Engineer: The target is a PucR family transcriptional regulator from an unclassified Streptomyces, possibly just one domain of it: MSAPSQAPDEYLRELEPALVRKLSAAVERVRGLSPVDRPDRQTVNDAFVQLSSGLRELCEAFSGCGHPGVAGVVRAGWRLLDSPRLPTTSWGDSATRWHLRSLGVETWALLDVATAWEAGR

The starting design is a 66-residue minibinder: MTKKEKILEAIQNTDEFDKEYVEGVKKDKDIPKEERKALIKEQGENSELVKDSFKFLLKKVEKEEQ

The two are predicted to dock like this:
Amino acid sequence: MSAPSQAPDEYLRELEPALVRKLSAAVERVRGLSPVDRPDRQTVNDAFVQLSSGLRELCEAFSGCGHPGVAGVVRAGWRLLDSPRLPTTSWGDSATRWHLRSLGVETWALLDVATAWEAGR
Amino acid sequence: MTKKEKILEAIQNTDEFDKEYVEGVKKDKDIPKEERKALIKEQGENSELVKDSFKFLLKKVEKEEQ
Repeated sequence: MSAPSQAPDEYLRELEPALVRKLSAAVERVRGLSPVDRPDRQTVNDAFVQLSSGLRELCEAFSGCGHPGVAGVVRAGWRLLDSPRLPTTSWGDSATRWHLRSLGVETWALLDVATAWEAGR
Repeated sequence: MTKKEKILEAIQNTDEFDKEYVEGVKKDKDIPKEERKALIKEQGENSELVKDSFKFLLKKVEKEEQ
């Protein structure tokens, strides 16, 4: 009887709720960073690993969706995850922060796709 | 917020991040010039893909809410 069962948010709901909460918390921490913030390298690298792993899980979860409203976000996520431009060794800490913000934004975008279908109040 | 409002906010957030990214990377002398250009190009391409998805969802949500 569920009319919108093929919506992207239904696809996300089949994910582990703990994973979604963990990723949302990681995104919130990264959203709090600005270009002028100077968190230490260990903090940045830990967030990078966490968001890369989480974004990969999300992209894999949505890979079978095929929905045009998710396809662009999933492709952008894979492009970022597979980028040959690793910022930690050749670009210094500034490049690492920019990559971390990109990871956060892509993770946020994918979560926003899912939650956009549930916010109908 | 409604579904429509959340999607519009997501598009706005994408645009705002793009502006911050481009202006910040352009000024970041710790990044070699060729790499700054590549980062900006790749970010622009990714943001267009993301916005295409949100725009598609916006269109769908508008039809469903009528």

How does it sit?

Analyst: It lays two helices against a mostly helical surface. On the binder's first helix, F17, Y21 and V25 cover the target's W98, R101 and V105, and E20 forms a salt bridge with that arginine. Acidic residues on the second helix meet the target's R79 and R85, while the far end of that helix lies along the target stretch from H67 to A76. The structures and binding effects discussed here are all computed estimates, and only experiments could confirm them.

Engineer: Take that as the template. Its loop residue D30 grazes the target's W91 and S94, while S53 rests on target G69 and hydrogen-bonds to the backbone of G72 and V73. What do D30S and S53L do together?

Analyst: The design scores far below the template, which stays. No reliable binding arrangement emerges, so there are no new contacts to interpret, and neither mutation can be blamed alone.

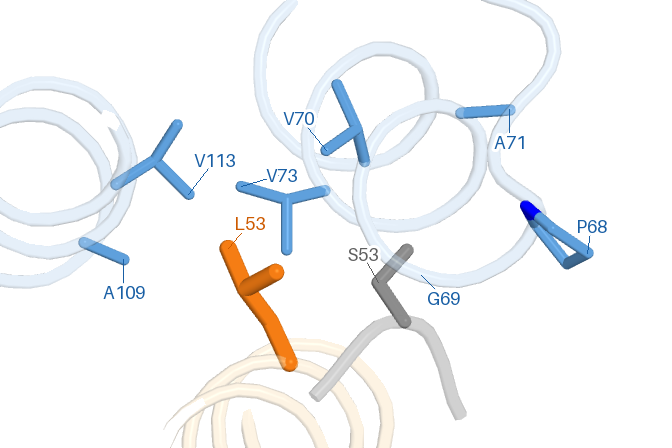
S53L is shown near target G69, V70 and V73, with the old side chain gray, the new one orange and target residues blue. Each close-up shows one of several predicted models, with close polar atoms joined by dashes; the description keeps to bonds found in a majority of the models.

Engineer: On the first helix, F17 lies against the target's R101 and V105. What about F17H?

Analyst: Predicted affinity is essentially unchanged, and phenylalanine stays. Histidine keeps the V105 contact but leaves R101, suggesting that a smaller, more polar ring covers enough of this patch.

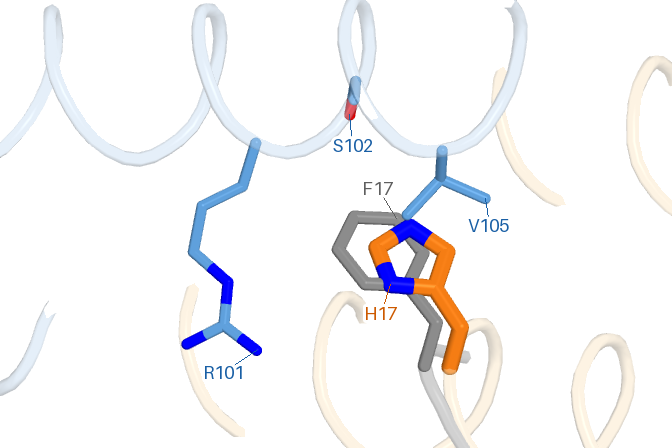
F17H is shown beside target R101, S102 and V105.

Engineer: L39, on the second helix, touches the target's W91. How does L39E fare?

Analyst: It is expected to reduce affinity and is dropped. Glutamate still meets W91 and adds a salt bridge to target R85, but the binder sits differently. The new charge pair may not repay that shift and the loss of a hydrophobic side chain.

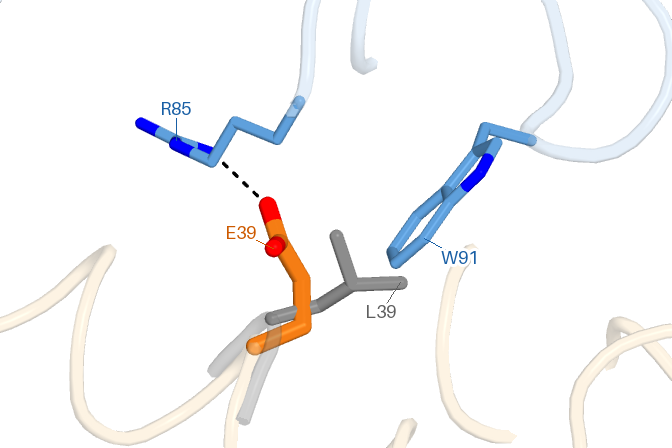
L39E is shown with target R85 and W91, the old binder overlaid on the new pose.

Engineer: Further along, E45 forms a salt bridge with target R79, and N46 hydrogen-bonds to the same arginine while touching target A76. What happens with E45K and N46E?

Analyst: The pair scores far below the template and is discarded. The binder cannot be placed with confidence. Lysine beside an arginine could turn attraction into repulsion, but its effect cannot be separated from that of N46E.

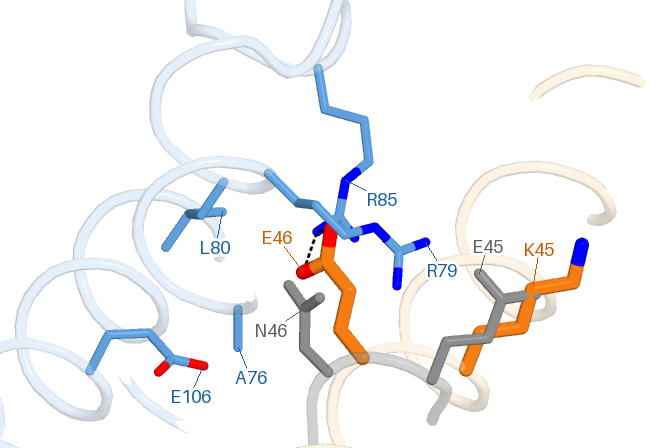
E45K and N46E appear near target A76, R79, L80 and R85.

Engineer: The binder's M1 and T2, at its N-terminus, make no lasting target contact. And M1I with T2V?

Analyst: That design scores about level, so the template stands. Isoleucine brushes target A119 and G120, valine meets target A116 and W117, and binder K6 reaches target T115. These peripheral contacts apparently add little.

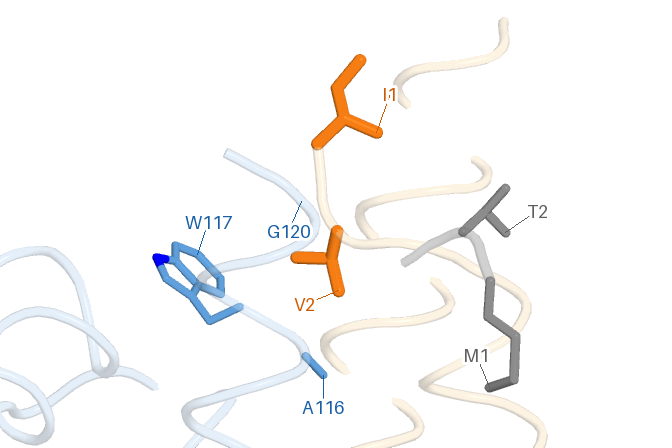
M1I and T2V are shown by target A116, W117 and G120, the old binder overlaid on the new pose.

Engineer: Back to binder S53, with its hydrogen bonds to the target backbone at G72 and V73. What does S53T do?

Analyst: Little change in affinity is expected, and serine stays. The binder adopts another pose, with threonine against target V73 and hydrogen-bonded to target E106. One set of polar contacts may be standing in for another.

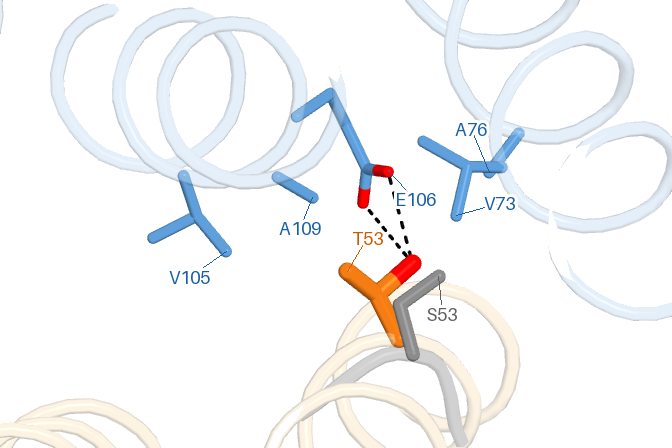
S53T is shown near target V73 and E106, the old binder overlaid on the new pose.

Engineer: And S53R, at that same spot against target G69?

Analyst: This is expected to reduce affinity sharply, and it is rejected. No dependable pose is predicted. A long, charged side chain is probably hard to accommodate so close to the target's backbone.

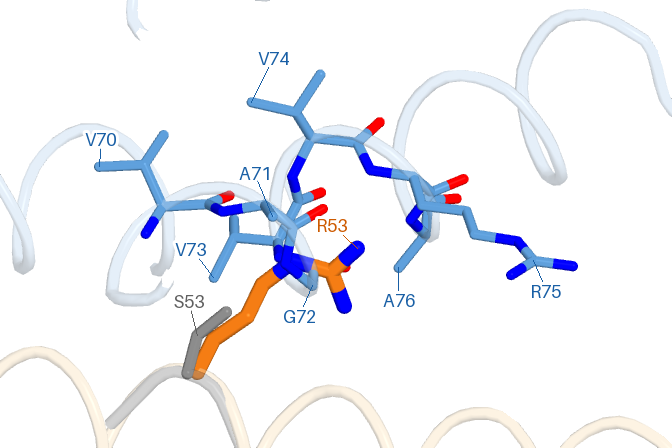
S53R is overlaid on the earlier design's pose beside target residues V70 through A76.

Engineer: E35, early in the second helix, pairs with target R85 and leans on target W91. What comes of E35G?

Analyst: It scores far above the template and replaces it. Glycine hardly touches W91, but the binder's P32 and A38 now settle against that ring, and its D28 gains a salt bridge to target R38. Removing the side chain likely lets the loop and the start of the helix seat better, outweighing the lost charge pair.

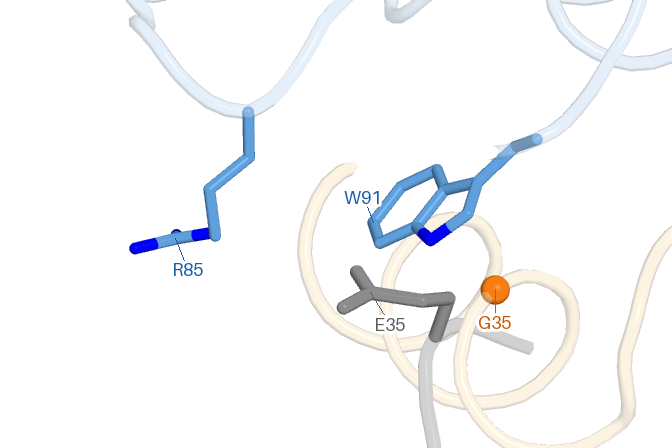
E35G is shown with target R85 and W91.

Engineer: In this template, S53 touches target G69 and hydrogen-bonds to the backbone of P68, G72 and V73. What about S53L alone?

Analyst: It scores about the same and is not kept. Leucine trades the hydrogen bonds for packing against G72 and V73. Elsewhere, binder K6 and Y21 gain contacts, N46 and L49 lose some, and D18 nears the like-charged target E106. These changes may cancel out. Leucine is tolerated here, though the different template prevents pinning the earlier double mutant's result on D30S.

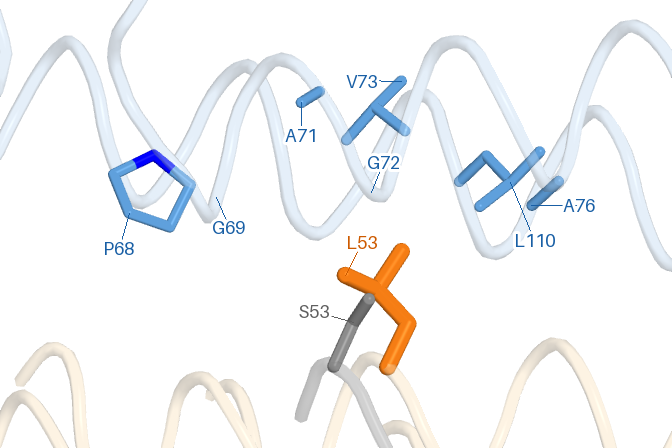
S53L appears among target P68, G69, G72 and V73.

Engineer: E9, on the first helix, has no steady partner on the target. How does E9F do?

Analyst: The mutation is expected to enhance affinity, and it joins the template. Phenylalanine has no steady partner either. Binder K3 picks up target G120 and binder S53 picks up target V70, but the contacts do not clearly explain the gain.

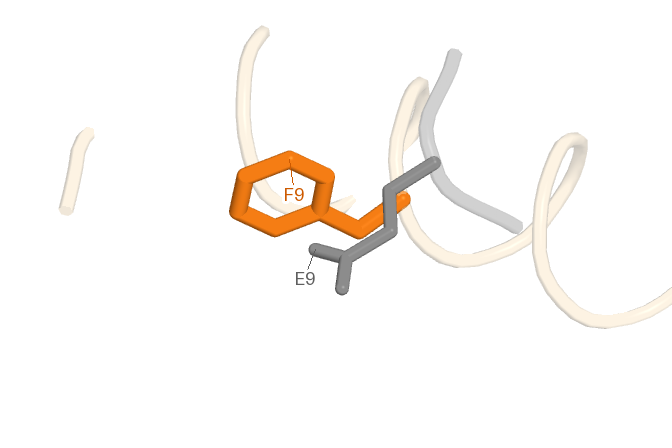
E9F is shown with no target residue close enough to draw.

Engineer: F54, on the second helix, rests on the target's A109 and V113. What if it becomes arginine, F54R?

Analyst: The design scores on a par with the template, which keeps phenylalanine. Arginine hydrogen-bonds to the A109 backbone and pairs with target D112. That may offset the lost packing, along with binder S53 losing its bond to target V73 and binder K60 leaving target W117.

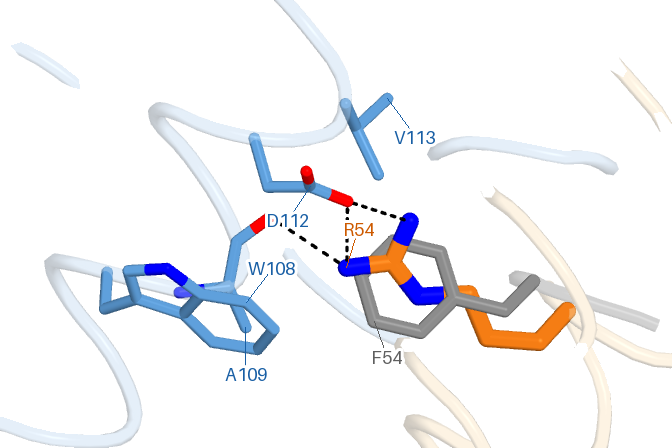
F54R is shown against target W108, A109, D112 and V113.

Engineer: On the first helix, K3 touches target G120 and Y21 lies on target W98. What about K3E with Y21Q?

Analyst: Together they score above the template, and both are carried forward. Glutamine still lies on W98 and adds hydrogen bonds to its backbone and to target R101 and S102. Glutamate only skims target A116 and G120. Binder A10 gains target W108, while binder D28, S53 and K60 give up contacts. The glutamine network is a plausible reason, but neither mutation is tested alone.

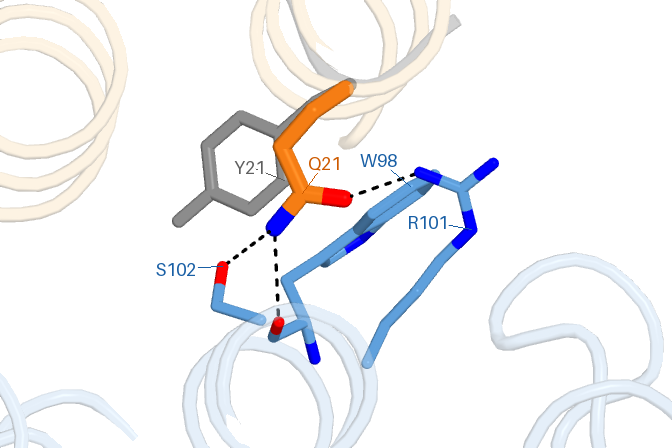
Y21Q is shown with target W98, R101 and S102.

Engineer: Next door, binder E20 has its salt bridge to target R101. What does E20I do?

Analyst: A large reduction in affinity is expected, so glutamate stays. Isoleucine makes only glancing contact with target P35, W98 and R101, and binder D28 loses its bridge to target R38. The charge pair at position 20 probably helps hold both the helix and the following loop in place.

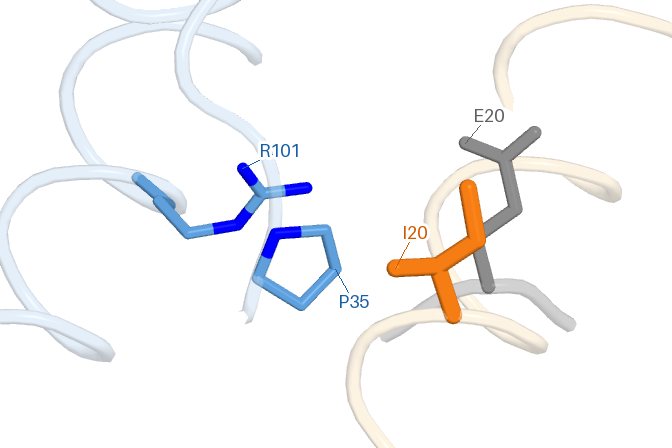
E20I appears near target P35 and R101.

Engineer: Binder Q21 bonds to target W98, R101 and S102, and V50 on the second helix touches target V73. How do Q21N and V50T fare?

Analyst: They score below the template and are dropped. Asparagine keeps the W98 packing and the R101 bond but loses the other hydrogen bonds, while threonine leaves V73 to bond with target E106. Shorter reach at 21, lost hydrophobic contact at 50, or both could be responsible.

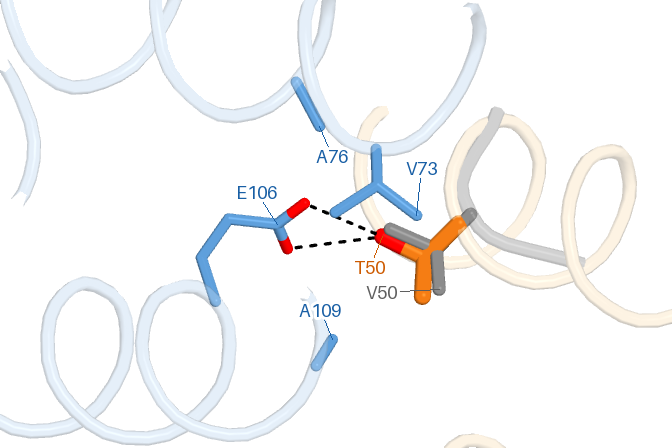
V50T is shown among target V73, A76, E106 and A109.

Engineer: N13 on the first helix touches target W108, and binder N46 meets target A76 and hydrogen-bonds to R79. What about N13Y with N46E?

Analyst: This pair is expected to reduce affinity, leaving the template as it is. Tyrosine contacts target R31 and W108, and glutamate contacts target A76 and L80. Although packing grows elsewhere, the R79 hydrogen bond disappears, as does the bridge from binder D28 to target R38. Those polar losses may dominate, though each mutation's share is unknown.

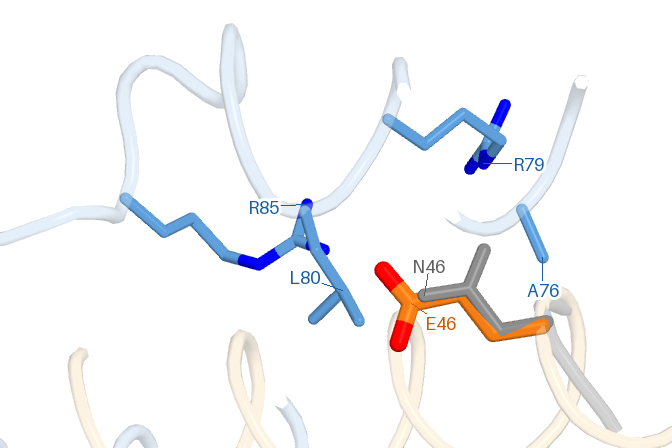
N46E is shown beside target A76, R79, L80 and R85.

Engineer: E42, on the second helix, bridges the target's R79 and R85 and touches its L86. And E42R?

Analyst: It scores far below the template and is set aside. Arginine finds target L80 and L86 and hydrogen-bonds to target H99, but the salt bridges vanish, and binder F17 leaves target S102. A site flanked by arginines most likely needs a negative partner.

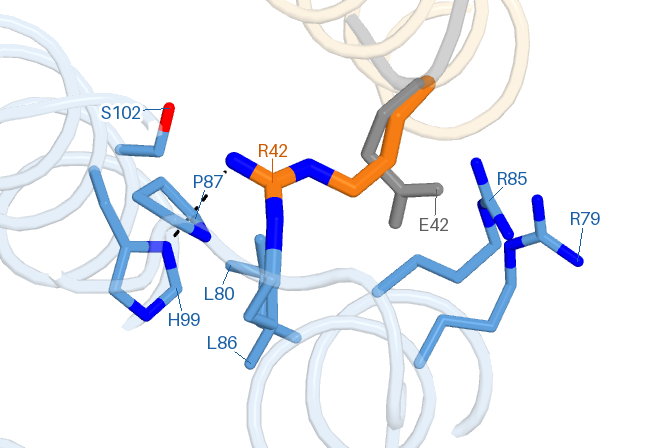
E42R appears among target R79, L80, R85, L86 and H99.

Engineer: In the binder's loop, P32 sits on target W91. What happens with P32V?

Analyst: The mutation is expected to reduce affinity greatly, so proline remains. Valine makes no lasting target contact, and the binder shifts position. Proline probably supplies both a surface for the tryptophan and a backbone restraint that shapes the loop.

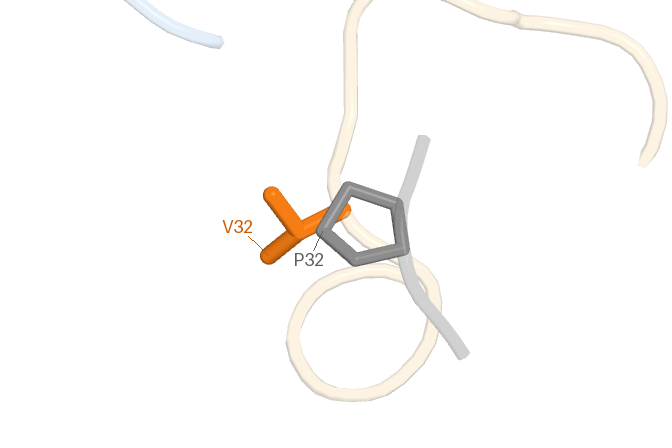
P32V is shown with the old binder overlaid on the new pose and no target residue close enough to draw.

Engineer: Also in the loop, D28 pairs with target R38 and hydrogen-bonds to target W98. What about D28L?

Analyst: That design scores far below the template and is not adopted. Leucine lies against target S94 and W98 without those polar bonds. Nearby packing rearranges, and binder D30 also loses its bridge to R38. Hydrophobic contact seems a poor substitute for the loop's charged attachment.

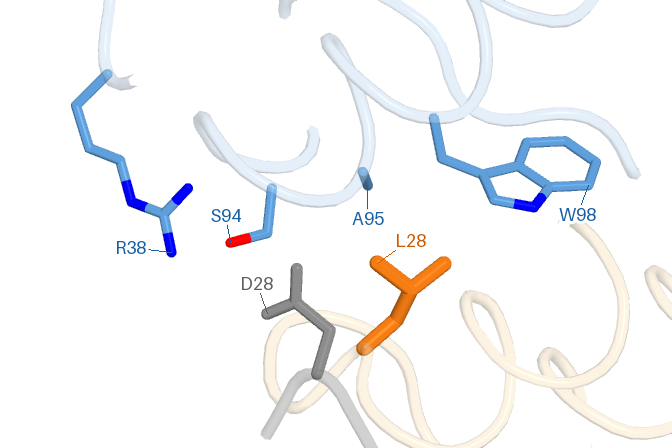
D28L is shown with target R38, S94, A95 and W98.

Engineer: Binder F17 covers target R101, S102 and V105, and binder L39 now touches target A95. What do F17M and L39M do?

Analyst: Expected affinity hardly moves, and the template is retained. M17 keeps V105 and makes a backbone hydrogen bond with R101, while M39 spreads over target T88, W91, A95 and W98. Flexible methionines seem to fit, but their wider contact brings no net benefit.

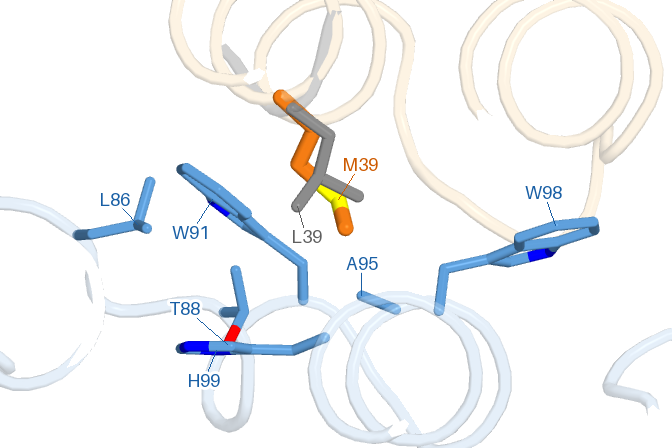
L39M appears among target T88, W91, A95 and W98.

Engineer: Which design comes out best overall?

Analyst: The one carrying K3E, E9F, Y21Q and E35G. It scores far above the starting design, and its interface is predicted with confidence. Its sequence is: MTEKEKILFAIQNTDEFDKEQVEGVKKDKDIPKEGRKALIKEQGENSELVKDSFKFLLKKVEKEEQ

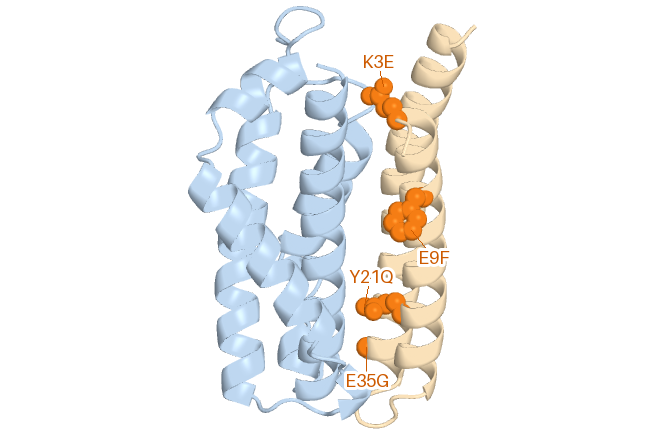
The whole complex shows the target in pale blue and the binder in pale orange, with side chains that differ from the start as orange spheres.

Engineer: So what does this target want from a binder?

Analyst: The predictions favor acidic side chains facing its arginines: binder E20 for target R101, D28 for R38, and E42 for R79 and R85. Around target W91, they favor proline at binder position 32 and glycine at 35, with a hydrophobic residue at 39. Glutamine at 21, E45, N46 and V50 also look suitable on the binder, although that evidence comes only from paired mutations. Phenylalanine at 9 helps for reasons that remain unclear.

There is more freedom at binder position 17, which accepts histidine and, alongside L39M, methionine, and at 54, which accepts arginine. Position 53 tolerates serine, threonine or, with G35 present, leucine. The predictions argue against arginine at 42 or 53, glutamate at 39, valine in place of the loop proline, and trading the acids at 20 and 28 for hydrophobic side chains.